Engineer: The target is a type II toxin-antitoxin system RelE/ParE family toxin from Alphaproteobacteria, possibly one domain of it.

Target sequence: MRRRRLVIAPEAEADLVEIEEQLLRVASSRTTNAFLGRIFAFLGGLQTASERGHRRDDIRRRLRIIGFERRLTIAFAVHEDRVDILRVFRAGRDWEAEFDEG

Starting nanobody, numbered sequentially along the chain: EVQLVESGGGLVQPGGSLRLSCAASGYNIRFYPNGWYRQAPGKGREFVAAIGIGGNTDYADSVKGRFTISRDNSKNTVYLQMNSLRAEDTAVYYCAASRDDDEASAYWGQGTQVTVSS

Analyst: All structures and effects on binding here are a prediction model's estimates, and none is measured.

Engineer: With the starting nanobody as the reference, what happens with phenylalanine 31 to tyrosine and tyrosine 32 to phenylalanine?

Analyst: The mutant scores below the reference, which stays. In CDR1, Phe31 rests against the target's Ile8, Glu13, Leu16, Val17 and Phe40, while Tyr32 only grazes Glu13. The mutant has no reliable pose. A hydroxyl at 31 may be hard to bury in that mostly hydrophobic patch, though either edit could be responsible.

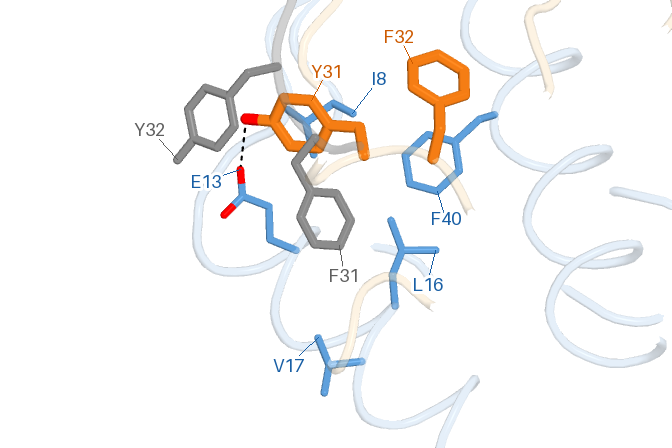
Phenylalanine 31 to tyrosine and tyrosine 32 to phenylalanine near the target's Leu16 and Phe40, with old side chains gray, new ones orange and target residues blue. In every panel, a dashed line is a polar contact in that particular model; the text follows the consensus of the predictions, so the two can differ.

Engineer: What about asparagine 56 to aspartate with aspartate 101 to glycine?

Analyst: The predicted effect is positive, and this becomes the reference. In CDR2, Asn56 hydrogen-bonds to Arg3 in a target loop, and the negatively charged Asp56 makes that a salt bridge. In CDR3, Gly101 gives up a faint contact with the target's Arg5. Nearby, the binder's Arg99 gains packing against Pro10, and its Asp100 gains a backbone hydrogen bond to Arg5. Both charge pairing and a more flexible loop could contribute.

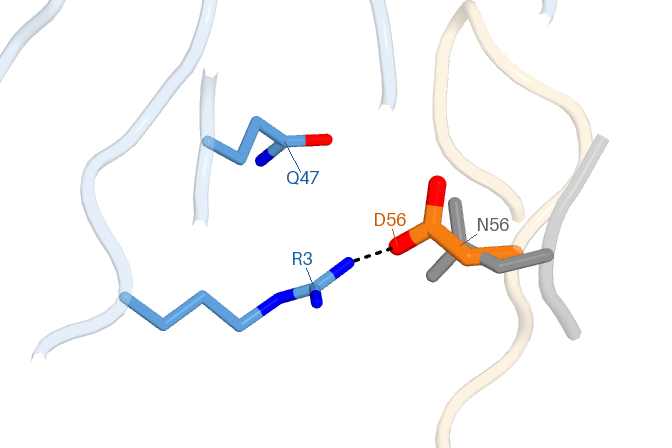
Asparagine 56 to aspartate, with the target's Arg3 and Gln47.

Engineer: Isoleucine 53 to valine, with aspartate 100 to asparagine?

Analyst: It scores about level with the reference, so neither edit is kept. Valine is a carbon shorter, yet at this CDR2 position it still meets the target's Leu6, Ile8 and Phe40. Asn100 loses the backbone hydrogen bond to Arg5, while the binder's Asp56 adds packing against Arg3. Small gains and losses may cancel.

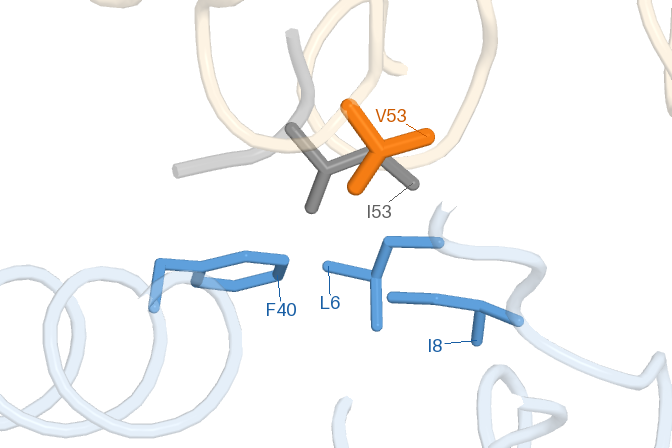
Isoleucine 53 to valine, with the target's Leu6, Ile8 and Phe40.

Engineer: How does phenylalanine 31 to arginine fare alongside aspartate 56 to glutamate?

Analyst: That mutant is far less likely to bind, by the model, and it has no dependable pose. Arginine would put a charge where Phe31 lies against the target's Leu16, Val17 and Phe40. Glutamate keeps the charge that pairs with Arg3 but reaches farther. I suspect the arginine more, without being able to separate them.

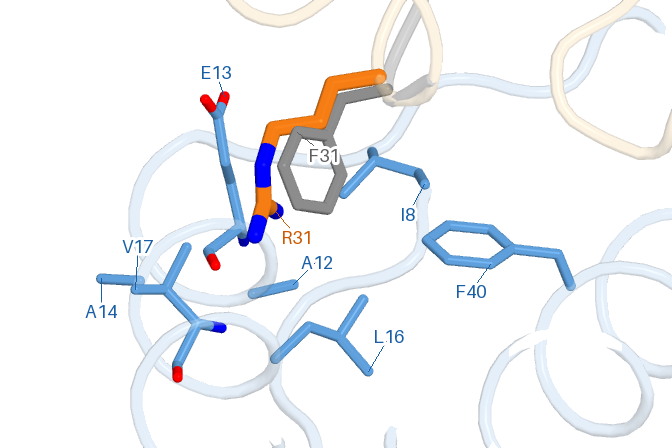
Phenylalanine 31 to arginine, laid onto the reference pose near the target's Glu13, Leu16, Val17 and Phe40.

Engineer: And phenylalanine 31 to histidine with isoleucine 53 to phenylalanine?

Analyst: The pair is computed to be strongly unfavorable. The model cannot place this binder with confidence. Both original side chains touch the target's Phe40, forming a shared hydrophobic contact. Histidine is smaller and more polar than phenylalanine, and a ring at 53 may crowd the target's Leu6 and Ile8.

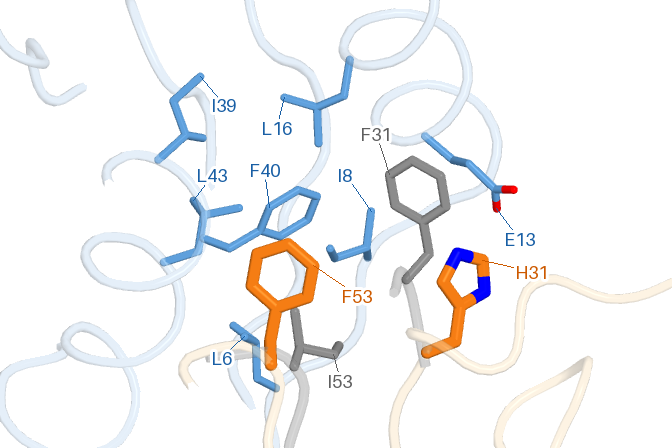
Phenylalanine 31 to histidine and isoleucine 53 to phenylalanine, laid onto the reference pose near the target's Leu6, Ile8, Leu16 and Phe40.

Engineer: What comes of glycine 54 to tyrosine and arginine 99 to methionine?

Analyst: The predicted effect is strongly negative, with no settled pose. Gly54 in CDR2 skims the target's Phe40, Ala41 and Gly44, where a tyrosine may not fit. Arg99 lies against the target's Val7 and Pro10, hydrogen-bonds to the Ile8 backbone and forms a salt bridge with Glu13. Methionine offers length but no charge or side-chain hydrogen bond donor.

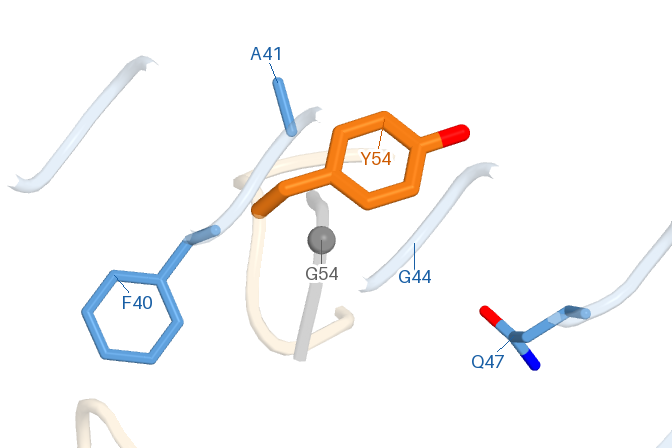
Glycine 54 to tyrosine, with the target's Phe40, Ala41, Gly44 and Gln47.

Engineer: Suppose the edits are isoleucine 53 to valine and glycine 54 to alanine.

Analyst: This mutant scores above the reference and replaces it. Val53 keeps the contacts with the target's Leu6, Ile8 and Phe40. Ala54 lightly touches Leu6 and Gln47 as well as Phe40 and Gly44. Its methyl may fill a little space or steady CDR2. Valine brought no net gain earlier, which points toward alanine, but that mutant had a second edit too.

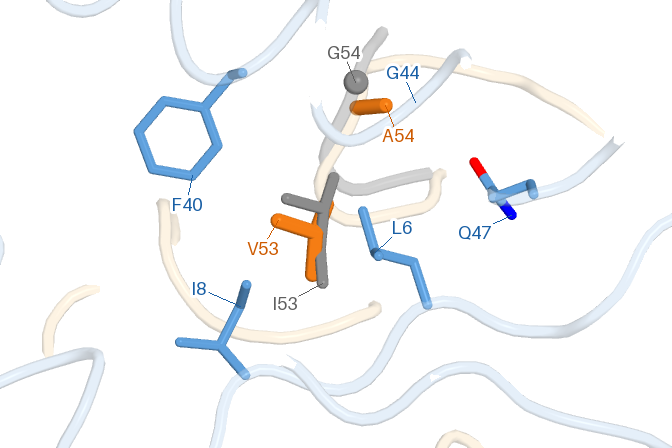
Isoleucine 53 to valine and glycine 54 to alanine, with the target's Leu6, Ile8, Phe40, Gly44 and Gln47.

Engineer: What does the model make of phenylalanine 31 to isoleucine plus aspartate 56 to histidine?

Analyst: It scores far below the new reference and yields no trustworthy pose. Isoleucine is hydrophobic, but its branched shape may not cover the target's helical surface as a flat ring does. Histidine also removes the negative charge that pairs with the target's Arg3.

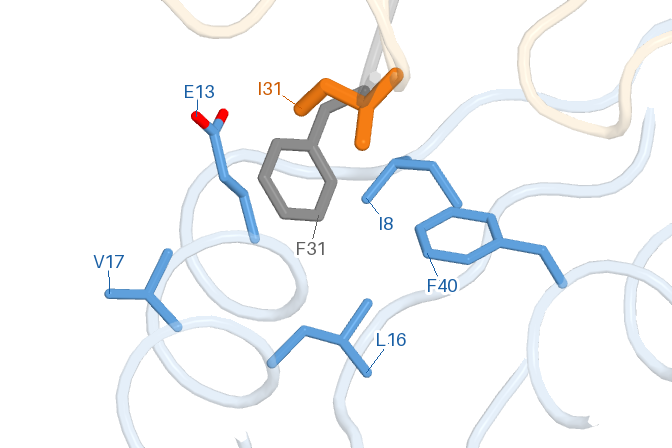
Phenylalanine 31 to isoleucine, laid onto the reference pose near the target's Ile8, Leu16, Val17 and Phe40.

Engineer: Phenylalanine 31 to methionine, together with arginine 99 to glutamine?

Analyst: Binding is much less likely, by the model, and the pose is uncertain. Methionine trades the rigid ring beside the target's Phe40 for a flexible chain. Glutamine can donate hydrogen bonds, but it is shorter than arginine and cannot form the salt bridge with the target's Glu13. Either loss could matter.

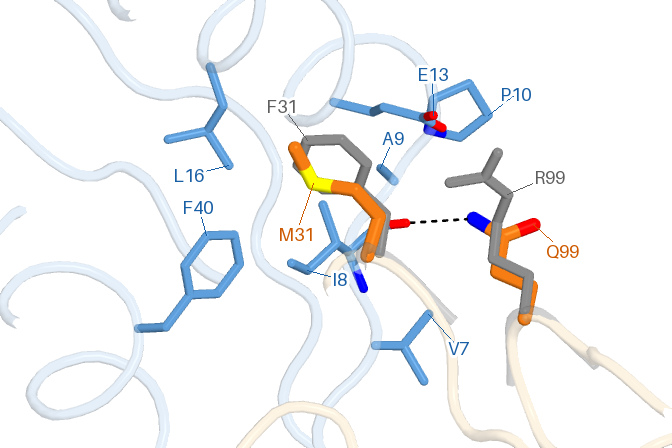
Phenylalanine 31 to methionine and arginine 99 to glutamine, with target residues including Ile8, Pro10, Glu13 and Phe40.

Engineer: How about phenylalanine 31 to aspartate and threonine 57 to valine?

Analyst: They are computed to be highly unfavorable, leaving no credible pose. Thr57 in CDR2 has no lasting contact with the target, so suspicion falls on Asp31. It would bring a negative charge to the target's hydrophobic patch, close to the like-charged Glu13.

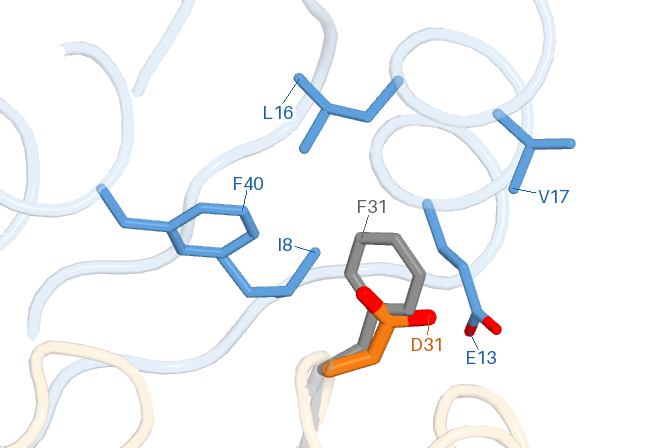
Phenylalanine 31 to aspartate, laid onto the reference pose near the target's Glu13, Leu16, Val17 and Phe40.

Engineer: And arginine 30 to isoleucine with phenylalanine 31 to leucine?

Analyst: The mutant scores far below the reference, and the model finds no firm placement for it. Arg30 in CDR1 forms a salt bridge with the target's Glu20 and leans on Phe40. Isoleucine cannot make that bridge, and leucine lacks the broad aromatic face of Phe31. Hydrophobicity alone seems insufficient for this pair of positions.

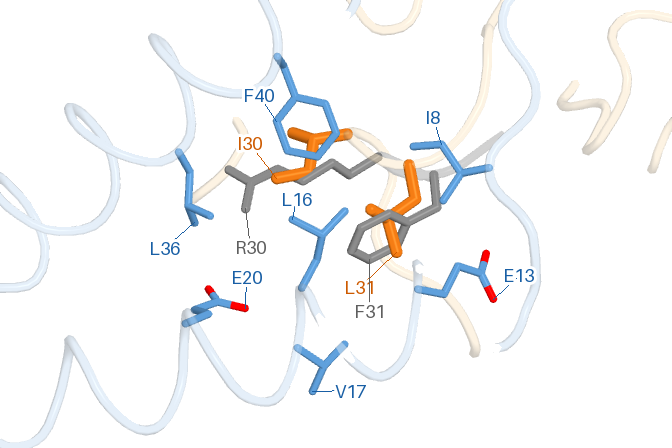
Arginine 30 to isoleucine and phenylalanine 31 to leucine, with target residues including Leu16, Val17, Glu20 and Phe40.

Engineer: What follows from arginine 30 to threonine and proline 33 to alanine?

Analyst: The predicted effect is positive, so both edits enter the reference. Thr30 still meets the target's Phe40 but loses the Glu20 salt bridge. Pro33 brushes the target's Leu6, whereas Ala33 makes no stable contact. The contacts don't explain the gain, although removing proline might relax CDR1. The bridge itself appears dispensable.

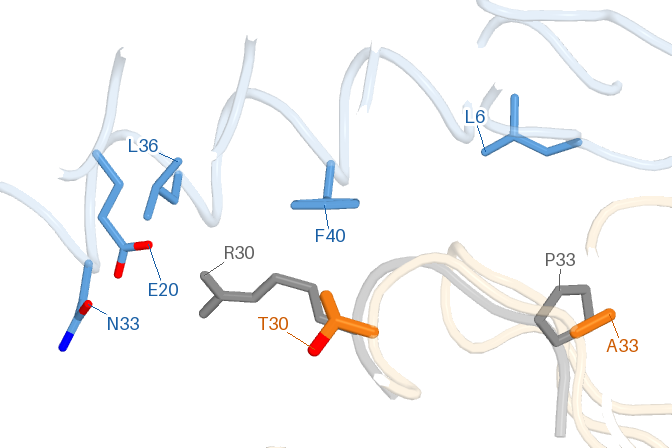
Arginine 30 to threonine and proline 33 to alanine, with target residues including Leu6, Glu20 and Phe40.

Engineer: Arginine 99 to lysine, with aspartate 100 to threonine?

Analyst: This one is less likely to bind, by the model, and is set aside. Lys99 keeps the hydrogen bond to the target's Ile8 backbone and the Glu13 salt bridge, but no longer rests against Pro10. Thr100 keeps the backbone bond to Arg5 but loses the contact Asp100 has with Val7. With the polar links intact, the lost packing is a plausible cause.

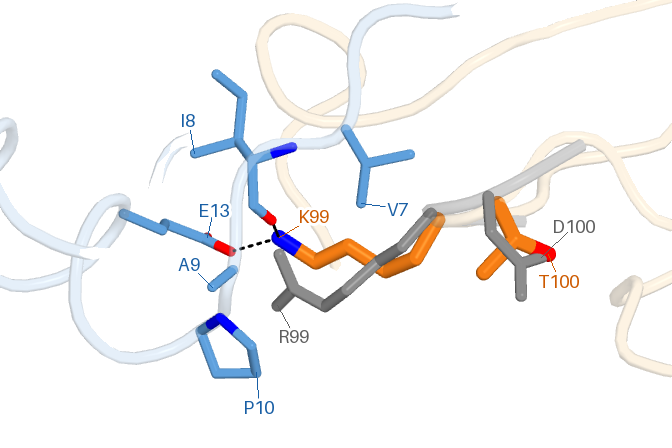
Arginine 99 to lysine and aspartate 100 to threonine, with the target's Val7, Ile8, Ala9, Pro10 and Glu13.

Engineer: What if the same positions take arginine 99 to alanine and aspartate 100 to glutamate?

Analyst: The predicted effect is negative and large, with no convincing pose. Alanine cannot reproduce the side-chain contacts of Arg99 with the target's Ile8, Pro10 and Glu13, and the longer Glu100 may sit differently against Val7. Methionine, glutamine and alanine at 99 all accompany a lost pose while lysine does not, which suggests that positive charge matters here.

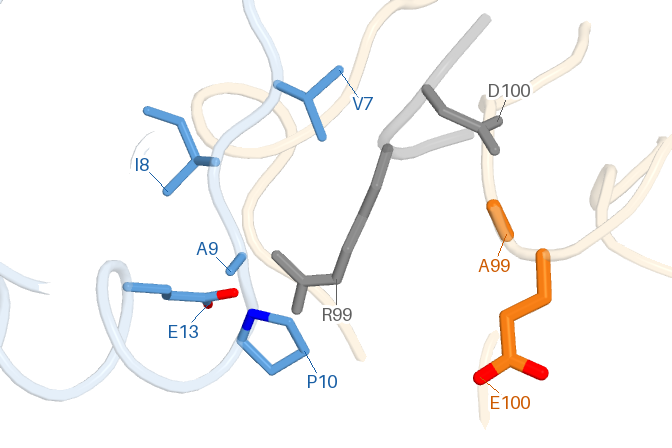
Arginine 99 to alanine and aspartate 100 to glutamate, laid onto the reference pose near the target's Val7, Ile8, Pro10 and Glu13.

Engineer: How do asparagine 28 to isoleucine and valine 53 to threonine compare?

Analyst: Together they score far below the reference. In CDR1, Ile28 grazes the target's Glu13, as Asn28 does, and also Val17. Thr53 gains a hydrogen bond to the target's Leu6 backbone and still meets Ile8, but loses the packing against Leu6 and Phe40. Threonine is nearly valine's shape, so I infer that a hydroxyl suits this greasy spot poorly, though Ile28 may share the blame.

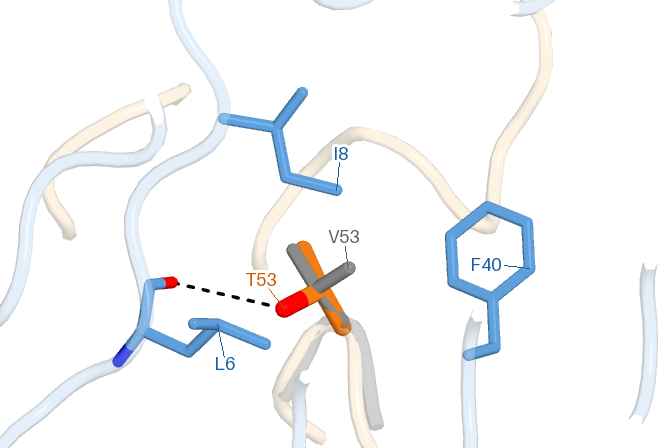
Valine 53 to threonine, with the target's Leu6, Ile8 and Phe40.

Engineer: Then alanine 54 to isoleucine and glycine 101 to lysine?

Analyst: They are computed to be unfavorable, and the reference stands. Ile54 packs more fully against the target's Phe40, Gly44 and Gln47, and Lys101 lies against Arg5. The binder's Asp100 and Asp102 gain salt bridges to Arg5, with Asp102 also packing there, but Asp100 loses its backbone hydrogen bond. The added contacts may not make up for that loss, or for crowding at 54.

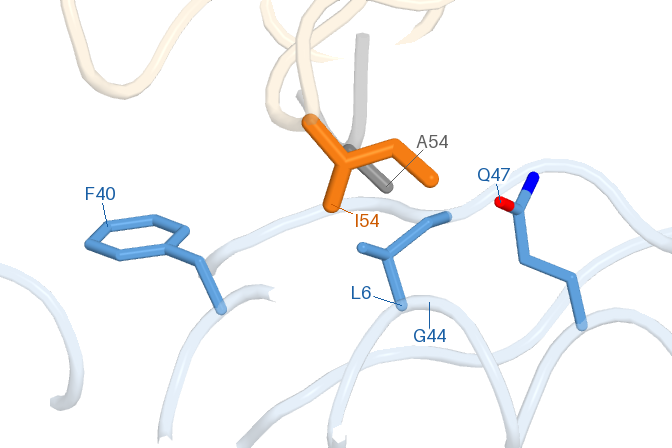
Alanine 54 to isoleucine, with the target's Leu6, Phe40, Gly44 and Gln47.

Engineer: What about phenylalanine 31 to aspartate, this time with tyrosine 32 to tryptophan?

Analyst: The model makes binding far less likely and offers no reliable pose. Aspartate again replaces the ring that spans the target's Ile8, Glu13, Leu16, Val17 and Phe40, while tryptophan adds bulk where Tyr32 only skims Glu13. Two poor mutants sharing Asp31 strengthen the case against it.

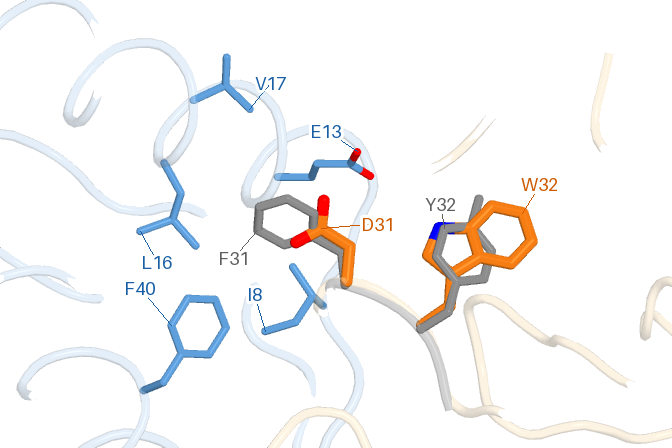
Phenylalanine 31 to aspartate and tyrosine 32 to tryptophan, laid onto the reference pose near the target's Glu13, Leu16, Val17 and Phe40.

Engineer: And threonine 30 to lysine with alanine 33 to asparagine?

Analyst: The mutant is more likely to bind, by the model, and becomes the reference. Lys30 gives up threonine's contact with the target's Phe40 and restores a salt bridge to Glu20. Asn33 adds a hydrogen bond to the backbone of Leu6 in the target's strand, with the hydrophobic Val53 still in place. Either new polar link could account for the gain.

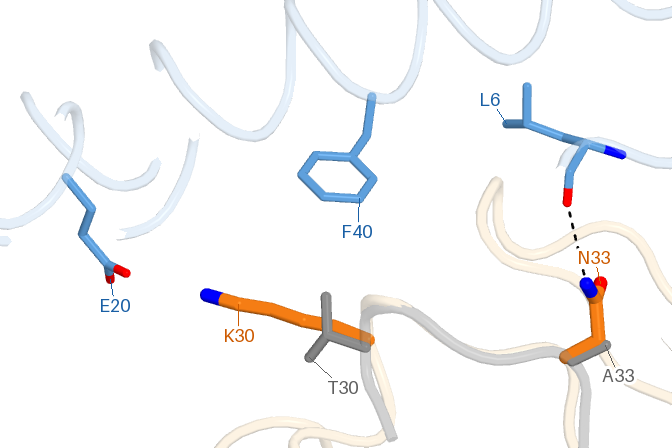
Threonine 30 to lysine and alanine 33 to asparagine, with the target's Leu6, Glu20 and Phe40.

Engineer: Which design is best overall?

Analyst: That one. It scores far above the start and has a confidently predicted interface, carrying the new binder residues Lys30, Asn33, Val53, Ala54, Asp56 and Gly101.

Its sequence is: EVQLVESGGGLVQPGGSLRLSCAASGYNIKFYNNGWYRQAPGKGREFVAAIGVAGDTDYADSVKGRFTISRDNSKNTVYLQMNSLRAEDTAVYYCAASRDGDEASAYWGQGTQVTVSS

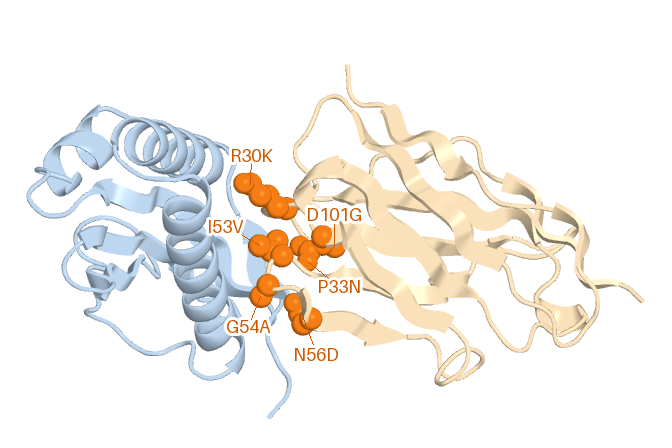
The final complex, with the target pale blue, the binder pale orange and side chains that differ from the start as orange spheres.

Engineer: So what does this target want from a binder?

Analyst: The predictions favor a hydrophobic center, with the binder's Phe31 against the target's Leu16, Val17 and Phe40, and valine or isoleucine at 53 against Leu6, Ile8 and Phe40. Every mutant replacing Phe31 loses its pose, although each carries a second edit. Beside this center, position 54 does best with a small side chain such as alanine.

Around it they favor complementary charges: the binder's Arg99 for the target's Glu13, Asp56 for Arg3 and, less essentially, Lys30 for Glu20. They also favor hydrogen bonds along the target's strand, from Asn33 to Leu6, Arg99 to Ile8 and Asp100 to Arg5. They argue against replacing Phe31, putting a polar group or ring at 53, adding bulk at 54 and removing the positive charge at 99.